# A minibinder for bacterial dihydrofolate reductase

Target, bacterial dihydrofolate reductase: MEDKMNHRISMIAALGTDTRAIGKGNDLIWDIPQDKKRFRTITKGHPVIMGRKTWESLPTQFRPLPGRANIVISRDPNYEAIGAVSCTSLVKALEIAHLAPGSDEIFIIGGGEIYKEGLAHADRLYLTLVESKAAGDVFFPSYDEFTKAIERVSYSYFKDGIRLPYTFLTLER

Starting binder: SIYKEIRERVKKEAKKMGIELTDFQGGIIAFYLLVKGLKAGDKTLKQAADKITEKHKRKAIRIFYKPQ

Co-folded model of the target and the binder:
Amino acid sequence: MEDKMNHRISMIAALGTDTRAIGKGNDLIWDIPQDKKRFRTITKGHPVIMGRKTWESLPTQFRPLPGRANIVISRDPNYEAIGAVSCTSLVKALEIAHLAPGSDEIFIIGGGEIYKEGLAHADRLYLTLVESKAAGDVFFPSYDEFTKAIERVSYSYFKDGIRLPYTFLTLER
Amino acid sequence: SIYKEIRERVKKEAKKMGIELTDFQGGIIAFYLLVKGLKAGDKTLKQAADKITEKHKRKAIRIFYKPQ
Repeated sequence: MEDKMNHRISMIAALGTDTRAIGKGNDLIWDIPQDKKRFRTITKGHPVIMGRKTWESLPTQFRPLPGRANIVISRDPNYEAIGAVSCTSLVKALEIAHLAPGSDEIFIIGGGEIYKEGLAHADRLYLTLVESKAAGDVFFPSYDEFTKAIERVSYSYFKDGIRLPYTFLTLER
Repeated sequence: SIYKEIRERVKKEAKKMGIELTDFQGGIIAFYLLVKGLKAGDKTLKQAADKITEKHKRKAIRIFYKPQ
């Protein structure tokens, strides 16, 4: 008998439906409370892998992200991330992540360069598609190869009389 | 396993500090301490574990323990 799949490599991101924009400057484009809750619920208890810029963008009270082993990719082998382990490549980060609690699913959480590199390794995408044309300068990679929809649920976020539609979309190859 | 041993040592140290950690919380700190030892040049988990002191555990617990 073959063993069950021991782990899944997943990516989680919020992006513009048509633009694939995920950020502008060093900030996320959208602040959707239900998306923050979904991110926390899905990733809690699992290792999270991020680039240095994403790590440094976390508010200090969320650095490291609580309840998750934090792994930071930096080209500087001497980079120190207090409360996280650092390494110099995504491949090494994935190896390290297998040692962490909750490594049955390992999450890549950004930024754009790490998503681009991580797409080839990913088994599953947890996407929040935001129906907004807001401009960005950091993008999620094209994900055309992920054709199997596991979950698709749409909502609207209302703030100050403005409606922002969004969809939670979970995809596999 | 060495991982479980370090996890339990971390939980005991936290309890002396008045902090009750779950197995998972202790496990994250154990992972942090062990991997940092491997990065510092230790060849095995046992070598890394043998170098973990009370001071290392206390410092790590203060980094990771935050009010909910």

All structures and changes in binding described here are computed predictions, not measurements.

## The binder's tail and second helix

The first step is Lys66Gln, which calculations indicate is about neutral toward complex formation. Neither side chain holds a steady contact with the target from this position in the binder's tail loop. The starting design remains the parent, the best design so far, on which the next edits are made.

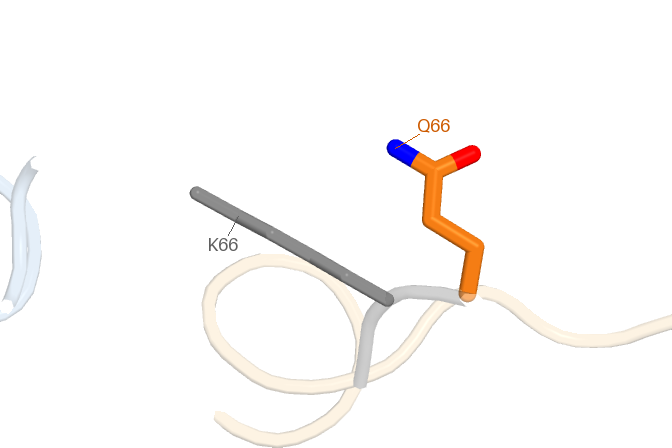
Lys66Gln, with the old side chain in gray and the new in orange; target residues, blue in close-ups, are too distant to appear here. These views use one predicted model apiece and draw its polar contacts as dashes; some don't hold up in repeat predictions, and the text doesn't count them.

Incorporating Phe31Leu and Tyr32Phe into helix 2 is predicted to reduce affinity. Leucine keeps the target's Val85, Ile96, Leu99 and Ala100 but no longer reaches Ala69, Ile71 or Pro101, while binder residue 32 moves from target Gly83 and Ala84 to Val85. Poorer filling of this hydrophobic patch is a plausible cause, though the edits are not separated. Neither is kept.

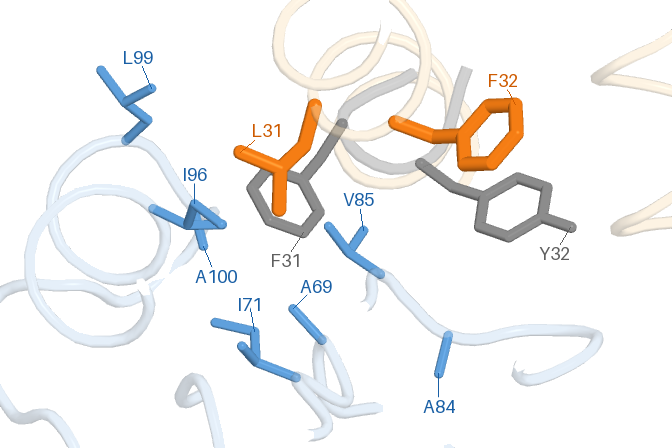
Phe31Leu and Tyr32Phe among target Ala69, Ile71, Ala84, Val85, Ile96, Leu99 and Ala100.

For Tyr32Ser with Lys66Trp, predicted affinity is essentially unaltered. Serine gives up target Gly83 and Ala84 and only grazes Val85, and tryptophan finds no stable partner. The parent stands, although its ring at position 32 appears dispensable.

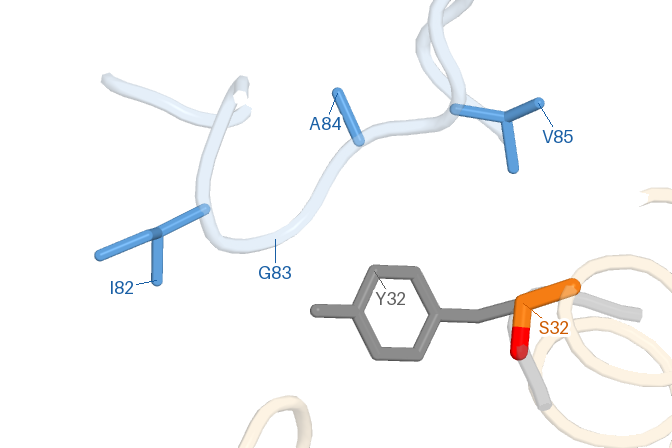
Tyr32Ser beside target Ile82, Gly83, Ala84 and Val85.

## Contacts from the second and fourth helices

Carrying Ile6Val and Ile63Glu, the binder forms a weaker modelled interaction than the parent does. Position 6, in helix 1, has no steady target contact either way. In helix 4, glutamate loses isoleucine's contact with target Ile82, perhaps because a charged group suits that nonpolar neighbor poorly. Both edits are dropped.

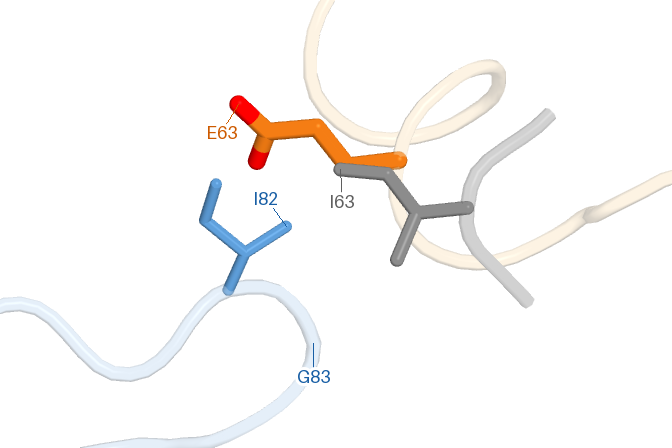
Ile63Glu near target Ile82 and Gly83.

Once Phe24Leu is introduced into helix 2, the predicted interaction strengthens. Phenylalanine lies against target Gly45 and Pro101, whereas leucine lies against Gly45 and Gly67. Glycines leave the backbone exposed, and leucine may fit that surface better than a rigid ring. This variant becomes the parent.

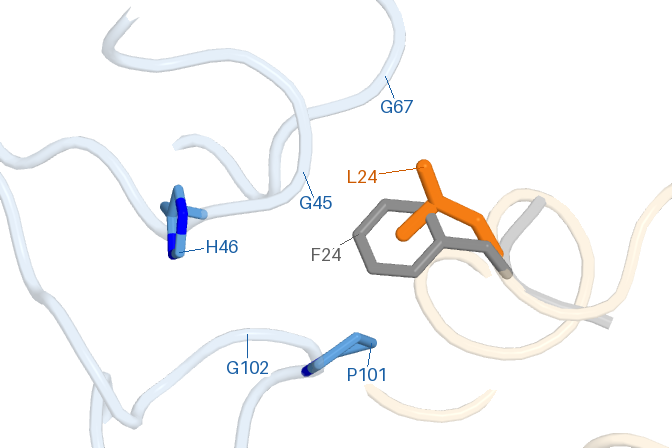
Phe24Leu with target Gly45, His46, Gly67, Pro101 and Gly102.

Calculations indicate that Val35Ile with Leu38Ile, both in helix 2, makes little difference to complex formation. The binder's Ile35 meets target Val85 and Ile96 just as valine does, and position 38 loses only a glancing contact with target Leu99. The parent is retained.

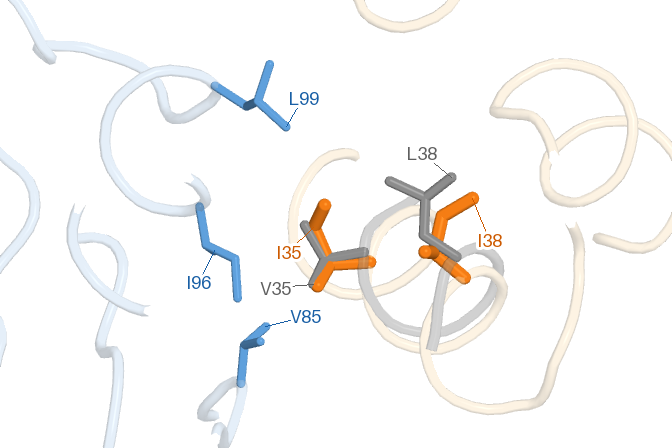
Val35Ile and Leu38Ile with target Val85, Ile96 and Leu99.

Incorporating Phe31Thr is expected to reduce affinity sharply. Threonine retains target Leu99 and Ala100 but loses Ala69, Ile71, Val85 and Ile96, and the binder shifts on the target. The edit is rejected; because it is made alone, it offers the clearest evidence that this patch prefers a large hydrophobic side chain.

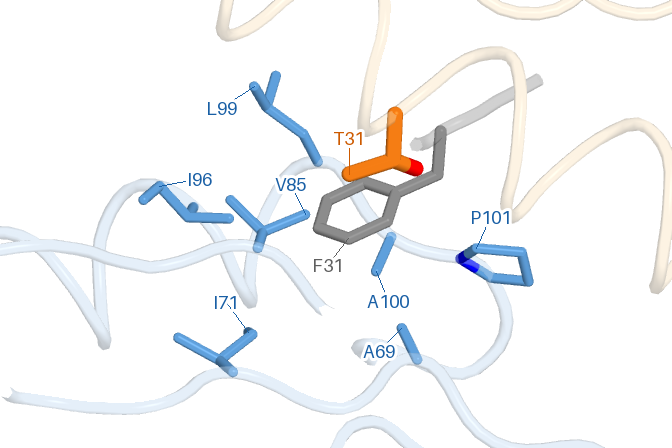
Phe31Thr among target Ala69, Ile71, Val85, Ile96, Leu99, Ala100 and Pro101.

For Leu24Val with Gly27Glu, predicted affinity is severely compromised. The shorter valine loses target Gly45 and scarcely reaches Gly67. Glutamate, also in helix 2, presses against target Pro101, which glycine only brushes. Lost reach, an awkwardly placed charge or both could be responsible, and the pair is discarded.

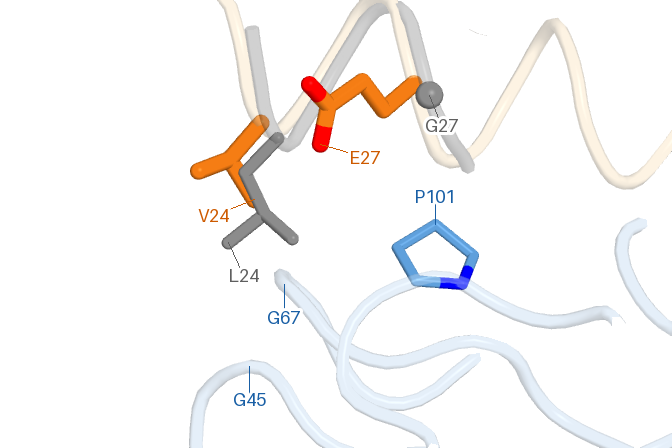
Leu24Val and Gly27Glu with target Gly45, Gly67 and Pro101.

Carrying Phe31Val and Tyr32Phe, the binder is predicted to interact far more weakly than the parent. Valine, like threonine, keeps only target Leu99 and Ala100, and binder residue 32 again trades target Gly83 and Ala84 for Val85. The result suggests that being nonpolar is not enough at position 31, although the second edit may contribute. Neither goes forward.

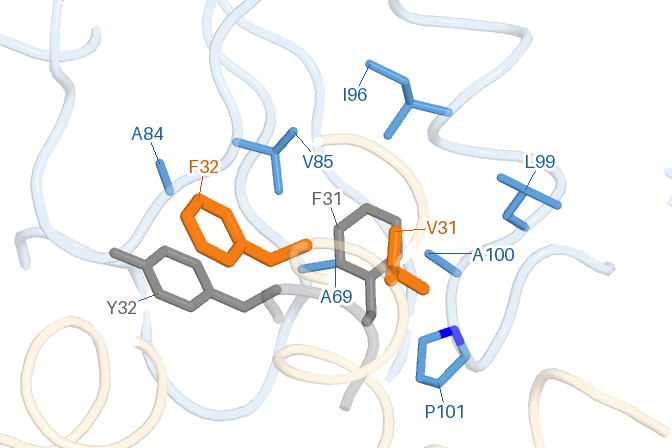
Phe31Val and Tyr32Phe near target Ala69, Ala84, Val85, Ile96, Leu99 and Ala100.

Once Phe64Asn is introduced into helix 4, the modelled interaction weakens greatly. The ring rests on target Pro64 and Gly83, whereas asparagine makes only a faint contact with Gly83. A polar amide is probably a poor cover for these loop residues, and the parent stays.

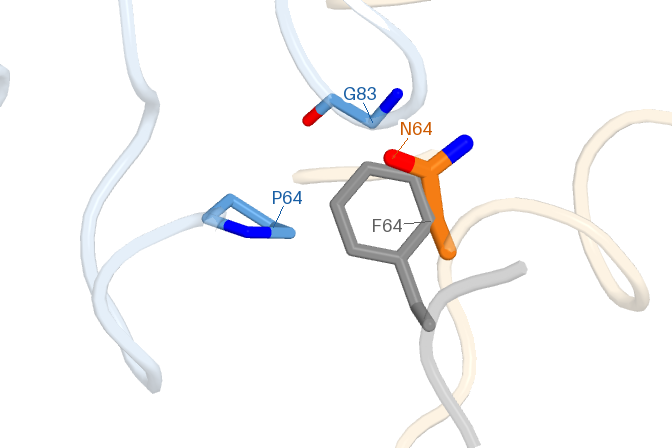
Phe64Asn beside target Pro64 and Gly83.

Calculations indicate that Tyr32Gly with Ile63Thr disfavors complex formation. Glycine leaves target Gly83 and Ala84 for a slight touch on Val85. Threonine still meets target Ile82, but the binder's Phe64 loses target Pro64. Glycine may loosen helix 2, or threonine may be too polar for its neighbor; both edits are set aside.

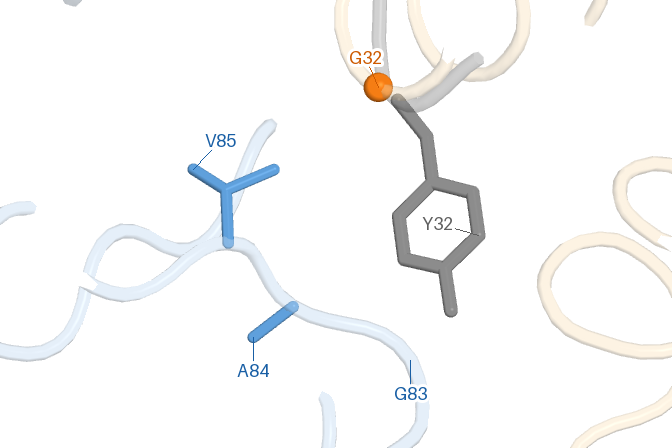
Tyr32Gly with target Gly83, Ala84 and Val85.

Incorporating Tyr3Lys and Phe64Val is predicted to boost affinity. In helix 1, lysine contacts target Leu99 as tyrosine does. Valine keeps target Gly83 but not Pro64, so that proline contact seems unnecessary at this position. Elsewhere, binder Ile28 gains target Ala69 and Pro101, and binder Leu45 gains target Leu99, hinting at better overall seating. Neither edit can be credited alone, and both enter the parent.

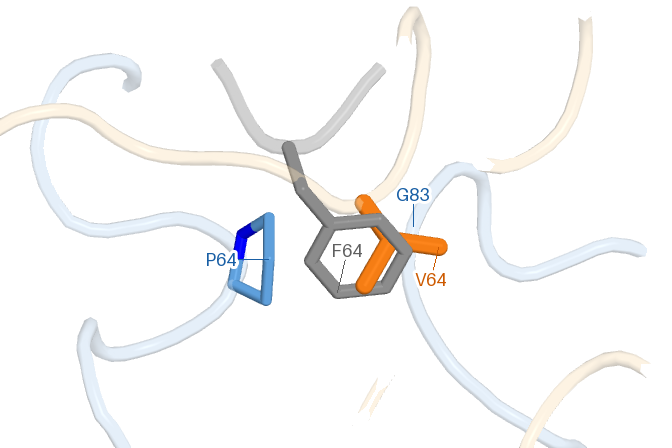
Phe64Val beside target Pro64 and Gly83.

For Tyr32Asn, computed affinity is about the same. Asparagine exchanges tyrosine's contact with target Ala84 for one with Val85 and a hydrogen bond to the Gly83 backbone. Meanwhile, binder Val64 loses target Gly83 and binder Lys66 loses target Pro64. Gains and losses may cancel, and the parent keeps tyrosine.

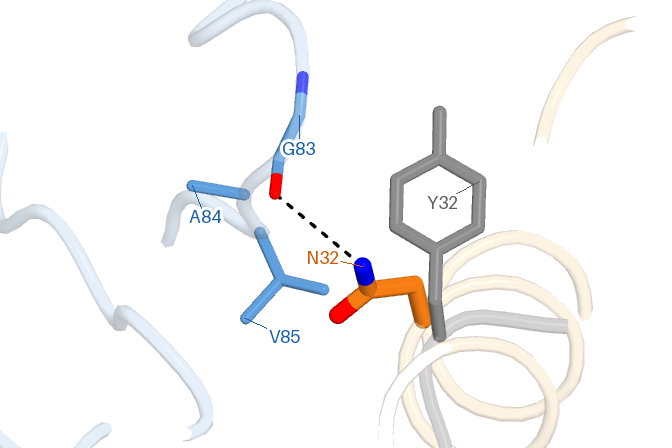
Tyr32Asn with target Gly83, Ala84 and Val85.

## The third helix and the binder's C-terminal region

Carrying Leu45Trp and Lys66Leu, the binder forms a far weaker predicted interaction than the parent. Position 45, in helix 3, touches target Leu99 with either side chain. The binder's Lys66, unengaged in the starting design, hydrogen-bonds in this parent to the backbone of target Thr60 and lies along Pro64 and Pro66. Leucine loses all of this, a likely cost, though tryptophan's bulk may also matter. The pair is rejected.

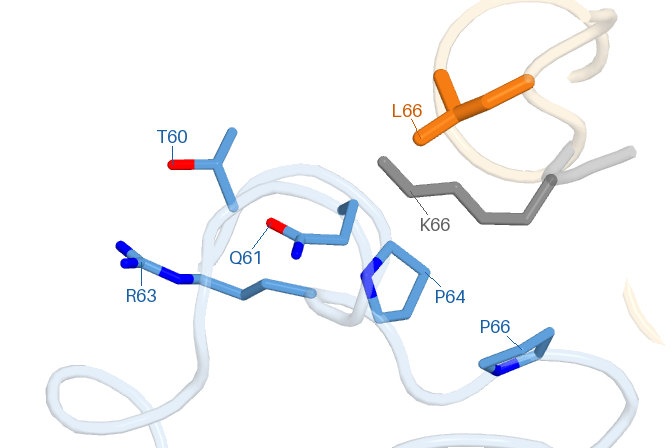
Lys66Leu with target Thr60, Gln61, Arg63, Pro64 and Pro66.

Once His56Thr is introduced, the computed interaction persists largely unaltered. This helix 4 position has no lasting contact with the target before or after, and the parent is unchanged.

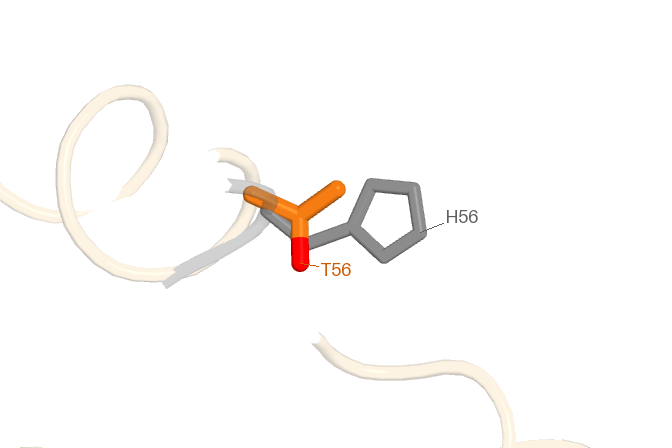
His56Thr, with no target residue near enough to be drawn.

## Along the face of the second helix

Calculations indicate that Leu24Ala with Leu45Phe disfavors complex formation. Alanine loses target Gly45, Gly67 and Pro101, all reached by leucine in this parent, while binder Phe45 preserves the contact with target Leu99. This fits a need for length at position 24 without isolating it. Neither edit is kept.

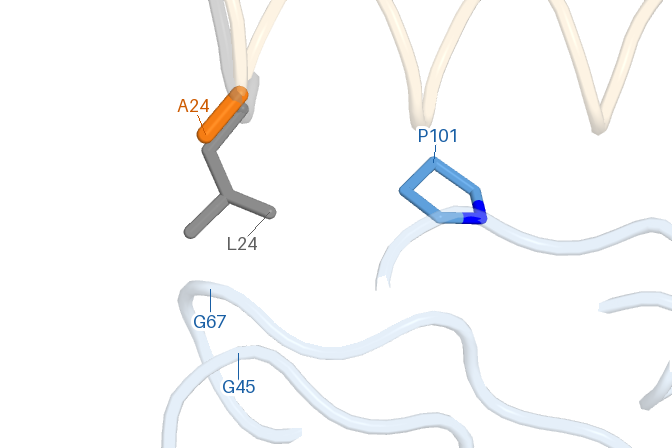
Leu24Ala with target Gly45, Gly67 and Pro101.

Incorporating Leu24Phe and Phe31Trp is expected to leave affinity much as it is. Phenylalanine gives up target Gly67. Tryptophan covers the same hydrophobic patch as the old ring, adds target Pro101 and hydrogen-bonds to the backbone of target Ile96. It may be offsetting the return to a less favored residue at position 24, but it is not tested alone. The parent stands.

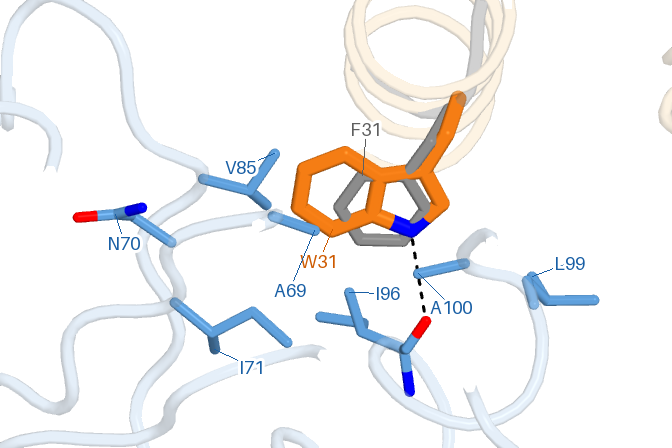
Phe31Trp among target Ala69, Asn70, Ile71, Val85, Ile96, Leu99 and Ala100.

For Ile6Val with Lys39Gln, predicted affinity is improved. Binder residue 6 still makes no steady target contact. Glutamine keeps lysine's hydrogen bond to the backbone of target Ser86 but not the bond to its side chain. Binder Ile63 gains target Gly83, and binder Leu45 loses target Leu99. These contacts do not readily explain the improvement. Both edits are carried forward.

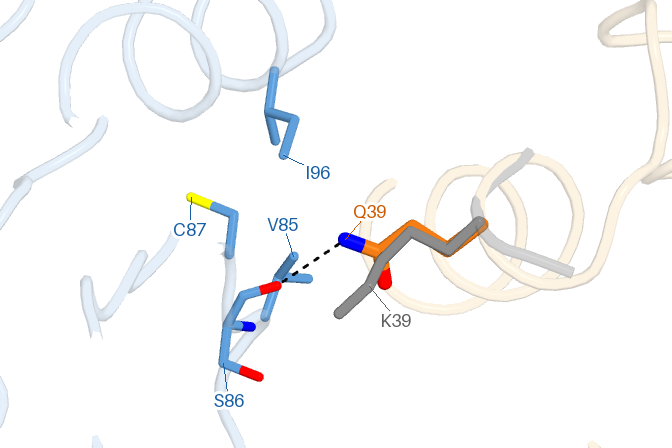
Lys39Gln with target Val85, Ser86, Cys87 and Ile96.

## The interface as a whole

The best design of the series carries Tyr3Lys, Ile6Val, Phe24Leu, Lys39Gln and Phe64Val. It is predicted to bind far better than the starting design, and its interface is modelled with confidence.

Final binder: SIKKEVRERVKKEAKKMGIELTDLQGGIIAFYLLVKGLQAGDKTLKQAADKITEKHKRKAIRIVYKPQ

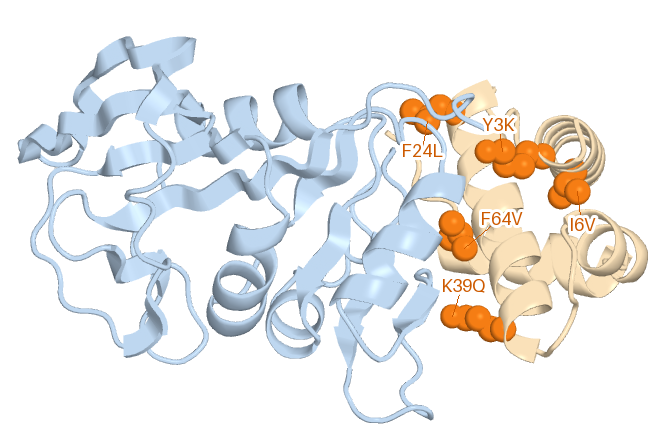
The final complex, with the target in pale blue, the binder in pale orange and the side chains that differ from the start as orange spheres.

The predictions favor an interface built on the binder's helix 2, with a large aromatic residue at position 31 spanning the target's Ala69, Ile71, Val85, Ile96, Leu99 and Ala100. Leucine is preferred at position 24, against target Gly45 and Gly67. The binder's Ile28, never varied, lies along the target loop from Gly67 to Ala69, and either valine or isoleucine serves at position 35. Glutamine at position 39, tested only in a pair, supplies a hydrogen bond to the backbone of target Ser86. Position 32 is more permissive, accepting tyrosine, serine or asparagine.

Beyond that helix, the predictions favor nonpolar side chains at binder positions 63 and 64, against target Ile82 and Gly83, and lysine at position 66 where it can reach the backbone of target Thr60. They argue most directly against a small residue at position 31 and a polar one such as asparagine at position 64. On the less certain evidence of paired edits, they also discourage side chains shorter than leucine at 24, glutamate at 27, glycine at 32, aromatic bulk at 45 and polar or charged residues at 63.